# A minibinder at the helix and strand edge of a thioesterase domain

The target, a thioesterase domain-containing protein from Actinomycetes: MTHAALTEMSGLEFLRYAFALPADQRPPVIGDLFGMDVLSLEDGTVSFSIQSLPSAANPLGTLHGGACATLLDSVMGCSIHTKLGPGVGYGTLELKVNYIRTVPVDGRTLIGTGSVIHVGRSTATAEGRVVDPDGKLVAHGTTTCMIYS

The starting binder, 70 residues long: SDEEILEEIAEVFREKGFEVRKKDGRYIIKGDLLDIVDLIMELEKKYDVRLSVLINRKEEEIGIKIKERR

A model of the two together, with the target as the first chain:
Amino acid sequence: MTHAALTEMSGLEFLRYAFALPADQRPPVIGDLFGMDVLSLEDGTVSFSIQSLPSAANPLGTLHGGACATLLDSVMGCSIHTKLGPGVGYGTLELKVNYIRTVPVDGRTLIGTGSVIHVGRSTATAEGRVVDPDGKLVAHGTTTCMIYS
Amino acid sequence: SDEEILEEIAEVFREKGFEVRKKDGRYIIKGDLLDIVDLIMELEKKYDVRLSVLINRKEEEIGIKIKERR
Repeated sequence: MTHAALTEMSGLEFLRYAFALPADQRPPVIGDLFGMDVLSLEDGTVSFSIQSLPSAANPLGTLHGGACATLLDSVMGCSIHTKLGPGVGYGTLELKVNYIRTVPVDGRTLIGTGSVIHVGRSTATAEGRVVDPDGKLVAHGTTTCMIYS
Repeated sequence: SDEEILEEIAEVFREKGFEVRKKDGRYIIKGDLLDIVDLIMELEKKYDVRLSVLINRKEEEIGIKIKERR
């Protein structure tokens, strides 16, 4: 069986392929700082997890806002990516996060889910939310991305 | 029906030698993740469906169901 060339894969196919790679073939990425892992990849909807690690504490001893911002940026950006055709690039123009609930840095798992709102010719928007192990809302946000080509 | 199509897809994985079990409305396929993803790409085209895919890299399992089209 011949694998499709990367330039022929849709964004969704590419993401599914990329997250199926063995660990020794994965490049280091910012998500590694937070133990980020894939949970689900659907057309227009993406979920990842992170761990609330002590290394990500703010000076007051709770999870730094940057951790949830990174999670939201990743799932919302990837949700837009799933809607894009082969070889179509995108880049983040705007990320807004609302922080709802503080999180202790005890290693607990947070789940982020990003969902596409709209994909236009030149821009796309998505929304996302982060929940704790009890399903309580931790943060939510929106993004605007530029679509290239 | 979506359930009949999903069962046919699950049977293709079984015929290819993957372990397949059913849980919470999904078929869970255990095996090499790249091989599973490759077959998913073929089967989505063959059956003209969109699949919801859960990936468990630690257990080397992928869960599938048909995503609702509306």

The site consists of a target helix, presenting Glu13, Arg16, Tyr17 and Ala20, and an exposed strand edge running from Asp37 to Glu42, with Asp43 just beyond. The binder lays its second helix against the target helix and pairs its third strand with that edge, using backbone hydrogen bonds from its Val53 and Ile55 to target Leu41 and Leu39. All the structures and outcomes here are computed predictions, with nothing measured at the bench.

## The ends of the strand pairing

Compared with the starting design, the mutant carrying p.Arg57Pro/p.Lys67Leu shows a large loss of predicted affinity. Binder Arg57, in a loop, lies against target Phe19, Arg26 and Val38 and forms a salt bridge with Asp37. Binder Lys67, on the fourth strand, pairs with target Glu42 and hydrogen-bonds to the Asp43 backbone. The mutant cannot be placed reliably on the target. Neither replacement can form a salt bridge, and proline may also distort the loop, but the two mutations cannot be judged separately.

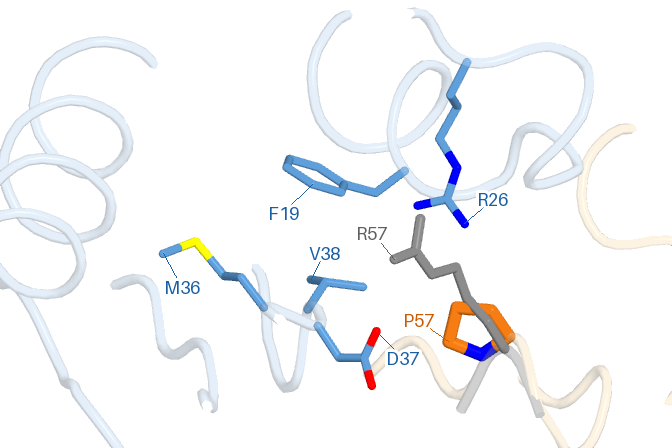
The p.Arg57Pro site, with the old side chain gray, the new one orange and target residues, including Phe19, Arg26 and Asp37, blue. Dashes in these pictures mark polar contacts in a single prediction; the discussion ignores those that don't recur across predictions.

## The helix face

Set against the starting design, p.Leu34Ile is predicted to bind less well. Either side chain at this helical position touches target Tyr17, Ala20 and Leu21, but nearby binder Val37 loses its contact with Ala20. Isoleucine branches close to the backbone, which may alter how the helix sits.

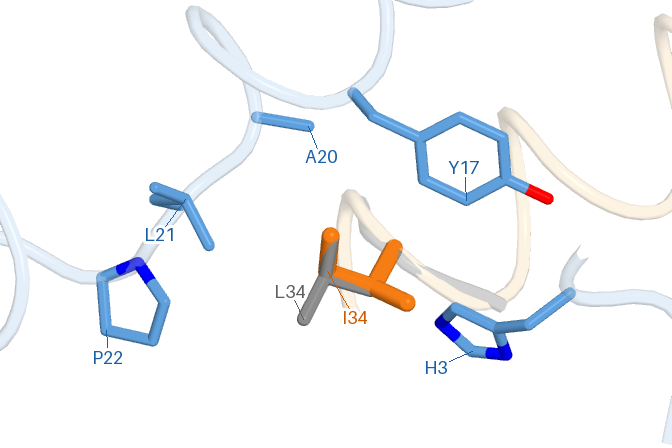
The p.Leu34Ile mutation beside target Tyr17, Ala20 and Leu21.

With p.Ile40Arg, the binder is expected to grip the target far worse. Binder Ile40 only grazes target Arg16, yet the mutant has no dependable docked position. So small a contact hardly explains this. The new charge may repel Arg16, or the binder may need isoleucine for its own packing.

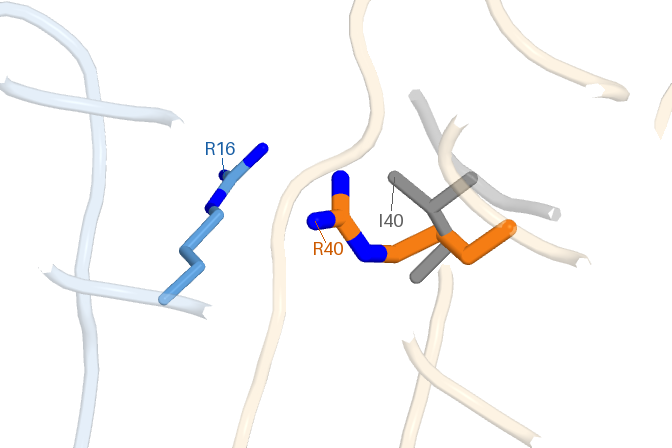
The p.Ile40Arg mutation beside target Arg16.

The pair p.Ile40Trp/p.Arg57Trp greatly weakens predicted binding. Again no trustworthy complex emerges, so there are no new contacts to inspect. Tryptophan cannot replace the salt bridge from binder Arg57 to target Asp37, and it may be too bulky at position 40. Either mutation could be responsible.

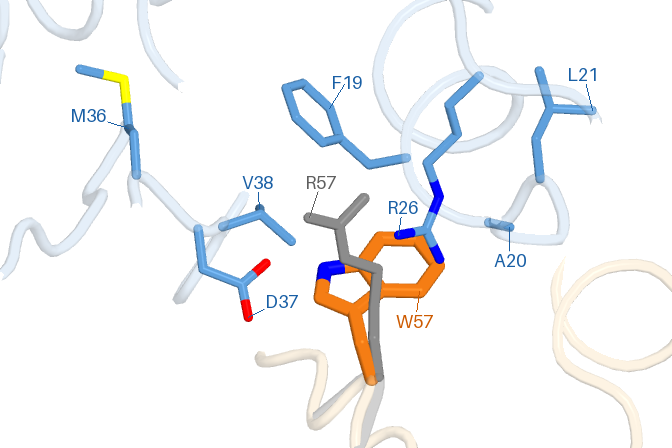
The p.Arg57Trp mutation, overlaid on the earlier design's pose, near target Phe19, Arg26, Asp37 and Val38.

## The charges around target Asp43, Arg16 and Glu13

Relative to the starting design, the binder carrying p.Arg50Lys gains predicted affinity and becomes the best design so far. On the binder's third strand, lysine keeps arginine's salt bridge to target Asp43 and also packs against that residue. The shorter side chain may fit more snugly here, although the contacts are mixed. It sits near the like charge of target Lys83, binder Ile55 loses touch with target Leu41, and binder Lys67 gives up its hydrogen bond to Asp43.

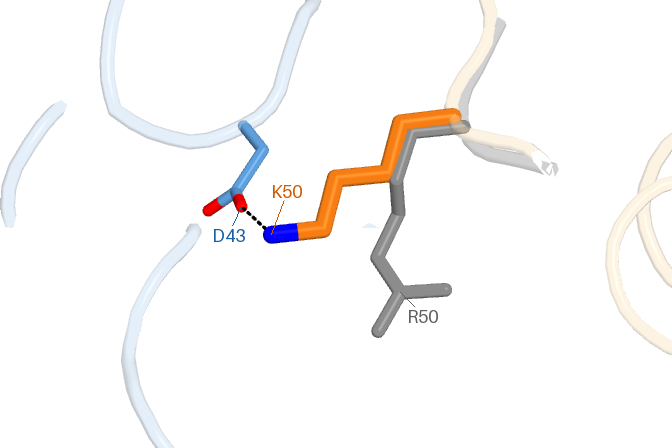
The p.Arg50Lys mutation beside target Asp43.

When p.Glu44Ser is set against this Lys50 design, its computed binding is inferior. Binder Glu44 reaches from the helix to form a salt bridge with target Arg16, whereas serine, short and neutral, makes no lasting contact. Binder Lys67 regains its hydrogen bond to Asp43, apparently too little to replace the charge pair.

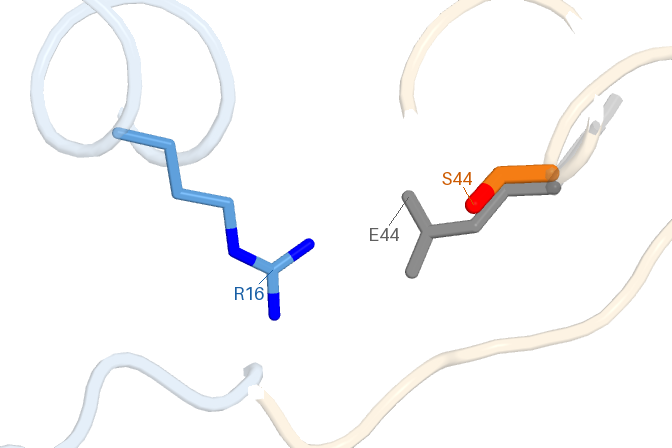
The p.Glu44Ser mutation beside target Arg16.

With p.Met41Arg/p.Leu54Ile, the modelled grip improves, and both mutations are carried forward. Binder Met41 rests against target Met9 and Glu13. Arginine keeps the Glu13 packing and adds a salt bridge to it, while binder Lys45 loses its own bridge to that glutamate. On the strand, Leu54 packs against target Ser40, whereas Ile54 only brushes Leu39 and Ser40. The new charge pair looks the likelier source of the gain, though this mutant alone cannot establish that.

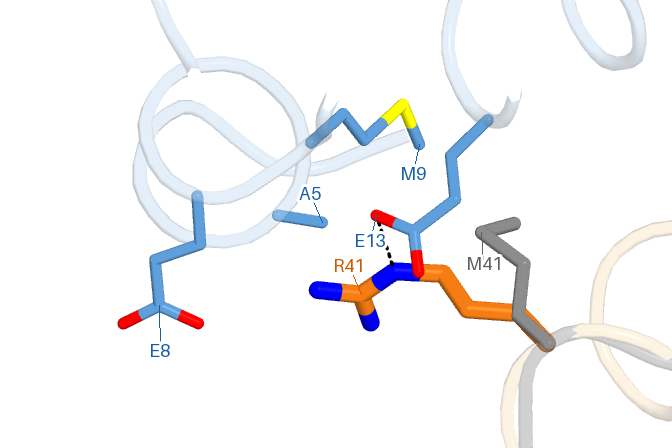
The p.Met41Arg mutation near target Glu8, Met9 and Glu13.

The combination p.Arg41Met/p.Lys50Arg/p.Val53Leu has essentially no effect on predicted binding and is not kept. Binder Met41 and Arg50 still touch target Glu13 and Asp43, respectively, but both salt bridges are gone. Leu53 preserves valine's packing against target Arg16 and its backbone hydrogen bond to Leu41, and binder Ile55 regains contact with Leu41. Better strand packing may offset the lost charge pairs.

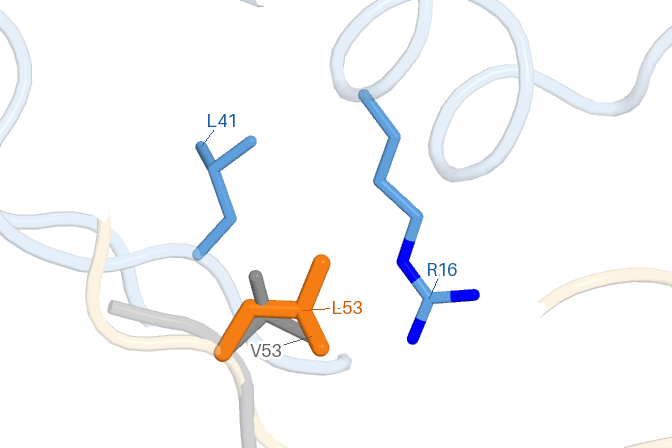
The p.Val53Leu mutation with target Arg16 and Leu41.

Compared with the best design so far, the binder carrying only p.Arg41Met loses predicted affinity. Methionine lies against target Met9 and Glu13 but cannot form arginine's salt bridge. This isolates position 41 and suggests that a positive charge facing Glu13 is worth more than the extra nonpolar contact.

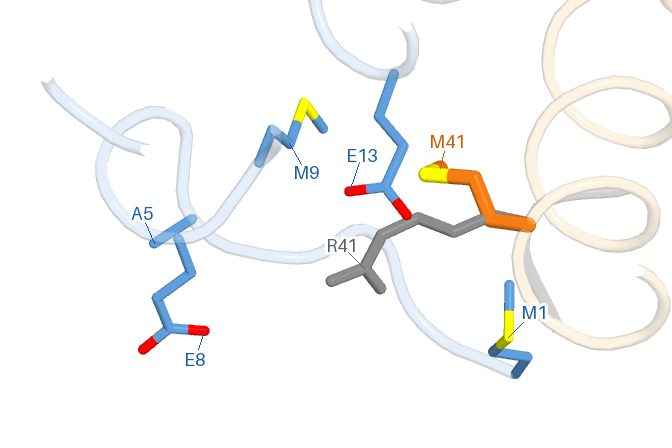
The p.Arg41Met mutation near target Met9 and Glu13.

## The middle of the paired strand

Set against the best design so far, p.Val53Leu alone is about equal in computed binding and is not retained. The packing against target Arg16 persists, as does the hydrogen bond to Leu41, which uses only backbone atoms. Binder Ile55 again picks up target Leu41, so that contact by itself seems to bring little.

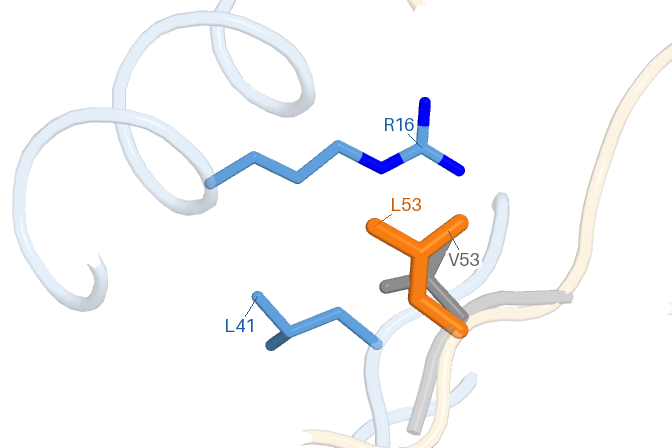
The p.Val53Leu mutation beside target Arg16 and Leu41.

With p.Ser52Ala, the binder is predicted to hold the target less well. Binder Ser52 both touches and hydrogen-bonds to target Glu42, and alanine keeps only the touch. A hydroxyl is a good partner for a carboxylate, and its removal probably explains the loss.

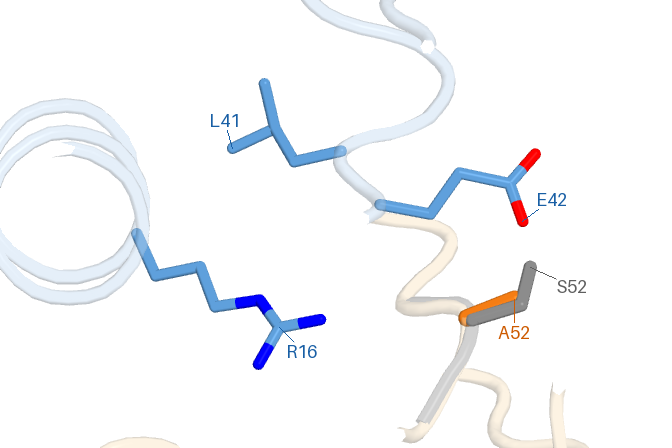
The p.Ser52Ala mutation near target Leu41 and Glu42.

## The Ala20 patch and the strand edge

Together, p.Leu34Lys/p.Val37Ser sharply weaken modelled binding. In the best design so far, binder Leu34 covers target Tyr17, Ala20, Leu21 and Pro22, while Val37 meets Arg16, Tyr17 and Ala20. Lys34 retains only Tyr17, and Ser37 trades its packing for a hydrogen bond to the Arg16 backbone. Uncovering this largely nonpolar patch is the likely cost, though each mutation's share is unknown.

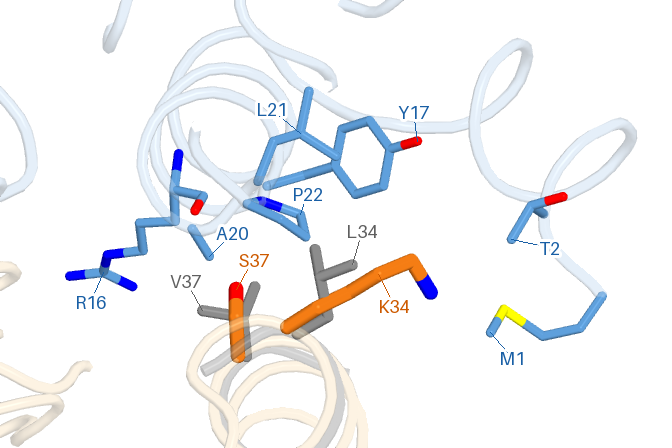
The p.Leu34Lys/p.Val37Ser mutations facing target Arg16, Tyr17, Ala20, Leu21 and Pro22.

In comparison with the best design so far, the p.Lys50Arg mutant shows a drop in predicted affinity. Both side chains pack against target Asp43 and form a salt bridge with it. Arginine comes near target Lys83, and binder Lys67 slips off Asp43. Lysine also approached Lys83 when it was first favored, so repulsion is an incomplete explanation.

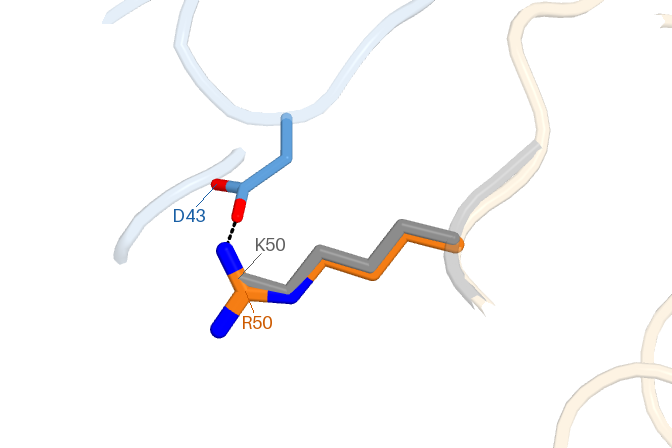
The p.Lys50Arg mutation beside target Asp43.

The p.Ser52Ala/p.Ile54Phe mutant is hard to distinguish from the best design so far in predicted binding, and is not kept. Ala52 again lacks the hydrogen bond to target Glu42, while Phe54 settles against Ser40, which isoleucine merely skims. Since p.Ser52Ala alone is unfavorable, the broad aromatic ring appears to compensate.

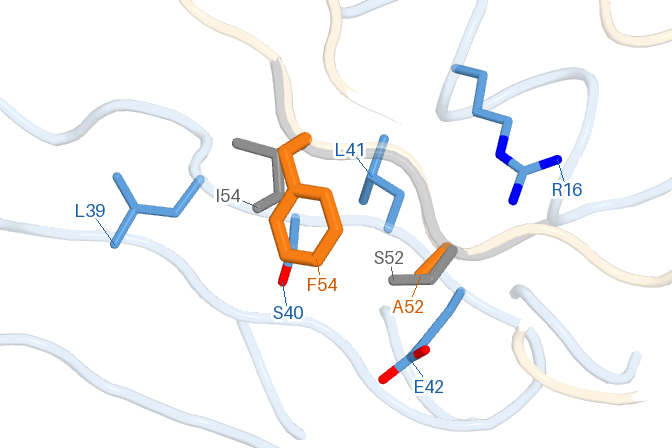
The p.Ser52Ala/p.Ile54Phe mutations along target Leu39, Ser40, Leu41 and Glu42.

With p.Leu34Gln, the expected grip is about the same, and leucine stays. Glutamine lets go of target Tyr17 but still covers Ala20, Leu21 and Pro22. Position 34 thus tolerates a neutral polar side chain. Given the result with isoleucine, shape may matter more here than hydrophobicity alone.

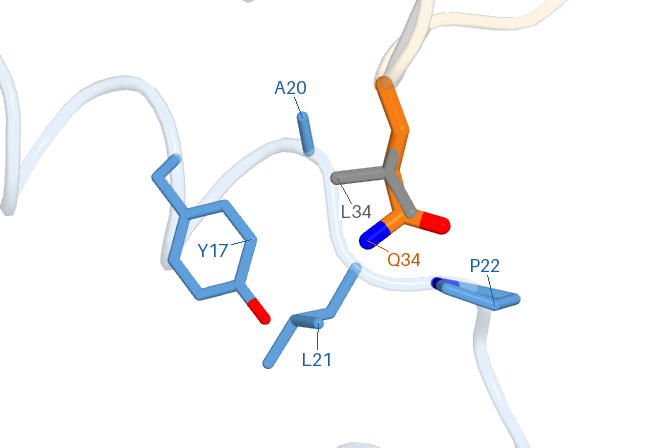
The p.Leu34Gln mutation near target Tyr17, Ala20, Leu21 and Pro22.

The combination p.Lys50Arg/p.Val53Leu/p.Ile54Phe improves predicted binding, and all three mutations are kept. Binder Arg50 maintains the packing and salt bridge with target Asp43 and now also reaches Leu12. Leu53 keeps valine's contacts, and Phe54 rests more fully on target Ser40. Elsewhere, binder Ile55 gains target Leu41 and binder Lys67 loses Asp43. Alone, Arg50 is unfavorable and Leu53 neutral, which points toward Phe54, but it is never tested singly and the three may act together.

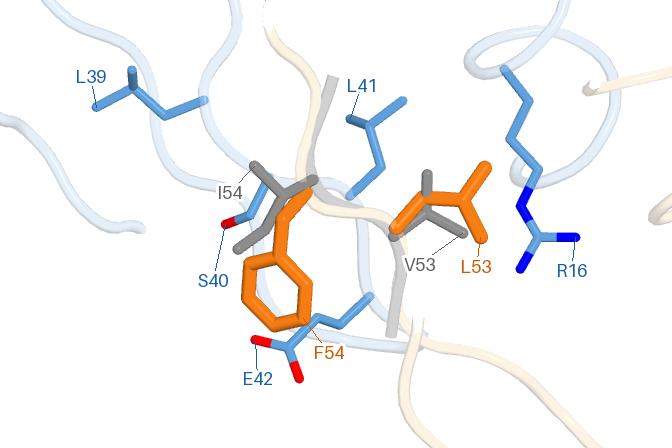
The p.Val53Leu/p.Ile54Phe mutations with target Arg16, Leu39, Ser40 and Leu41.

## The whole interface

This last mutant is the best design overall: SDEEILEEIAEVFREKGFEVRKKDGRYIIKGDLLDIVDLIRELEKKYDVRLSLFINRKEEEIGIKIKERR

It is predicted to bind far better than the starting design, and its interface is modelled with confidence. Position 50 has returned to arginine, so the net change is p.Met41Arg/p.Val53Leu/p.Leu54Phe.

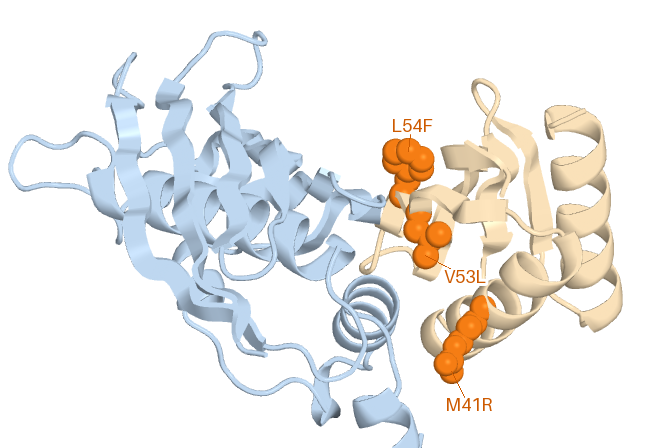
The final complex, with the target pale blue, the binder pale orange and the side chains that differ from the start as orange spheres.

The predictions favor a binder that pairs a strand with target Leu39 and Leu41 through the backbone of its positions 55 and 53. Along that strand, they favor serine at 52 to hydrogen-bond with target Glu42, valine or leucine at 53, and probably an aromatic ring at 54 over target Ser40. A positive side chain at 50 faces target Asp43, with the choice of lysine or arginine depending on its neighbors.

On the binder helix, they favor complementary charges: arginine at 41 for target Glu13 and glutamate at 44 for target Arg16. Binder positions 33, 34 and 37 cover the patch around target Tyr17 and Ala20 with nonpolar side chains, though glutamine is tolerated at 34.

The predictions argue against isoleucine at 34, lysine at 34 combined with serine at 37, arginine at 40, and dropping the polar partners at 41, 44 or 52 without compensation. Binder Ile40 is best left in place, as are Arg57 and Lys67, which pair with target Asp37 and Glu42, although the evidence for those last two comes only from double mutants.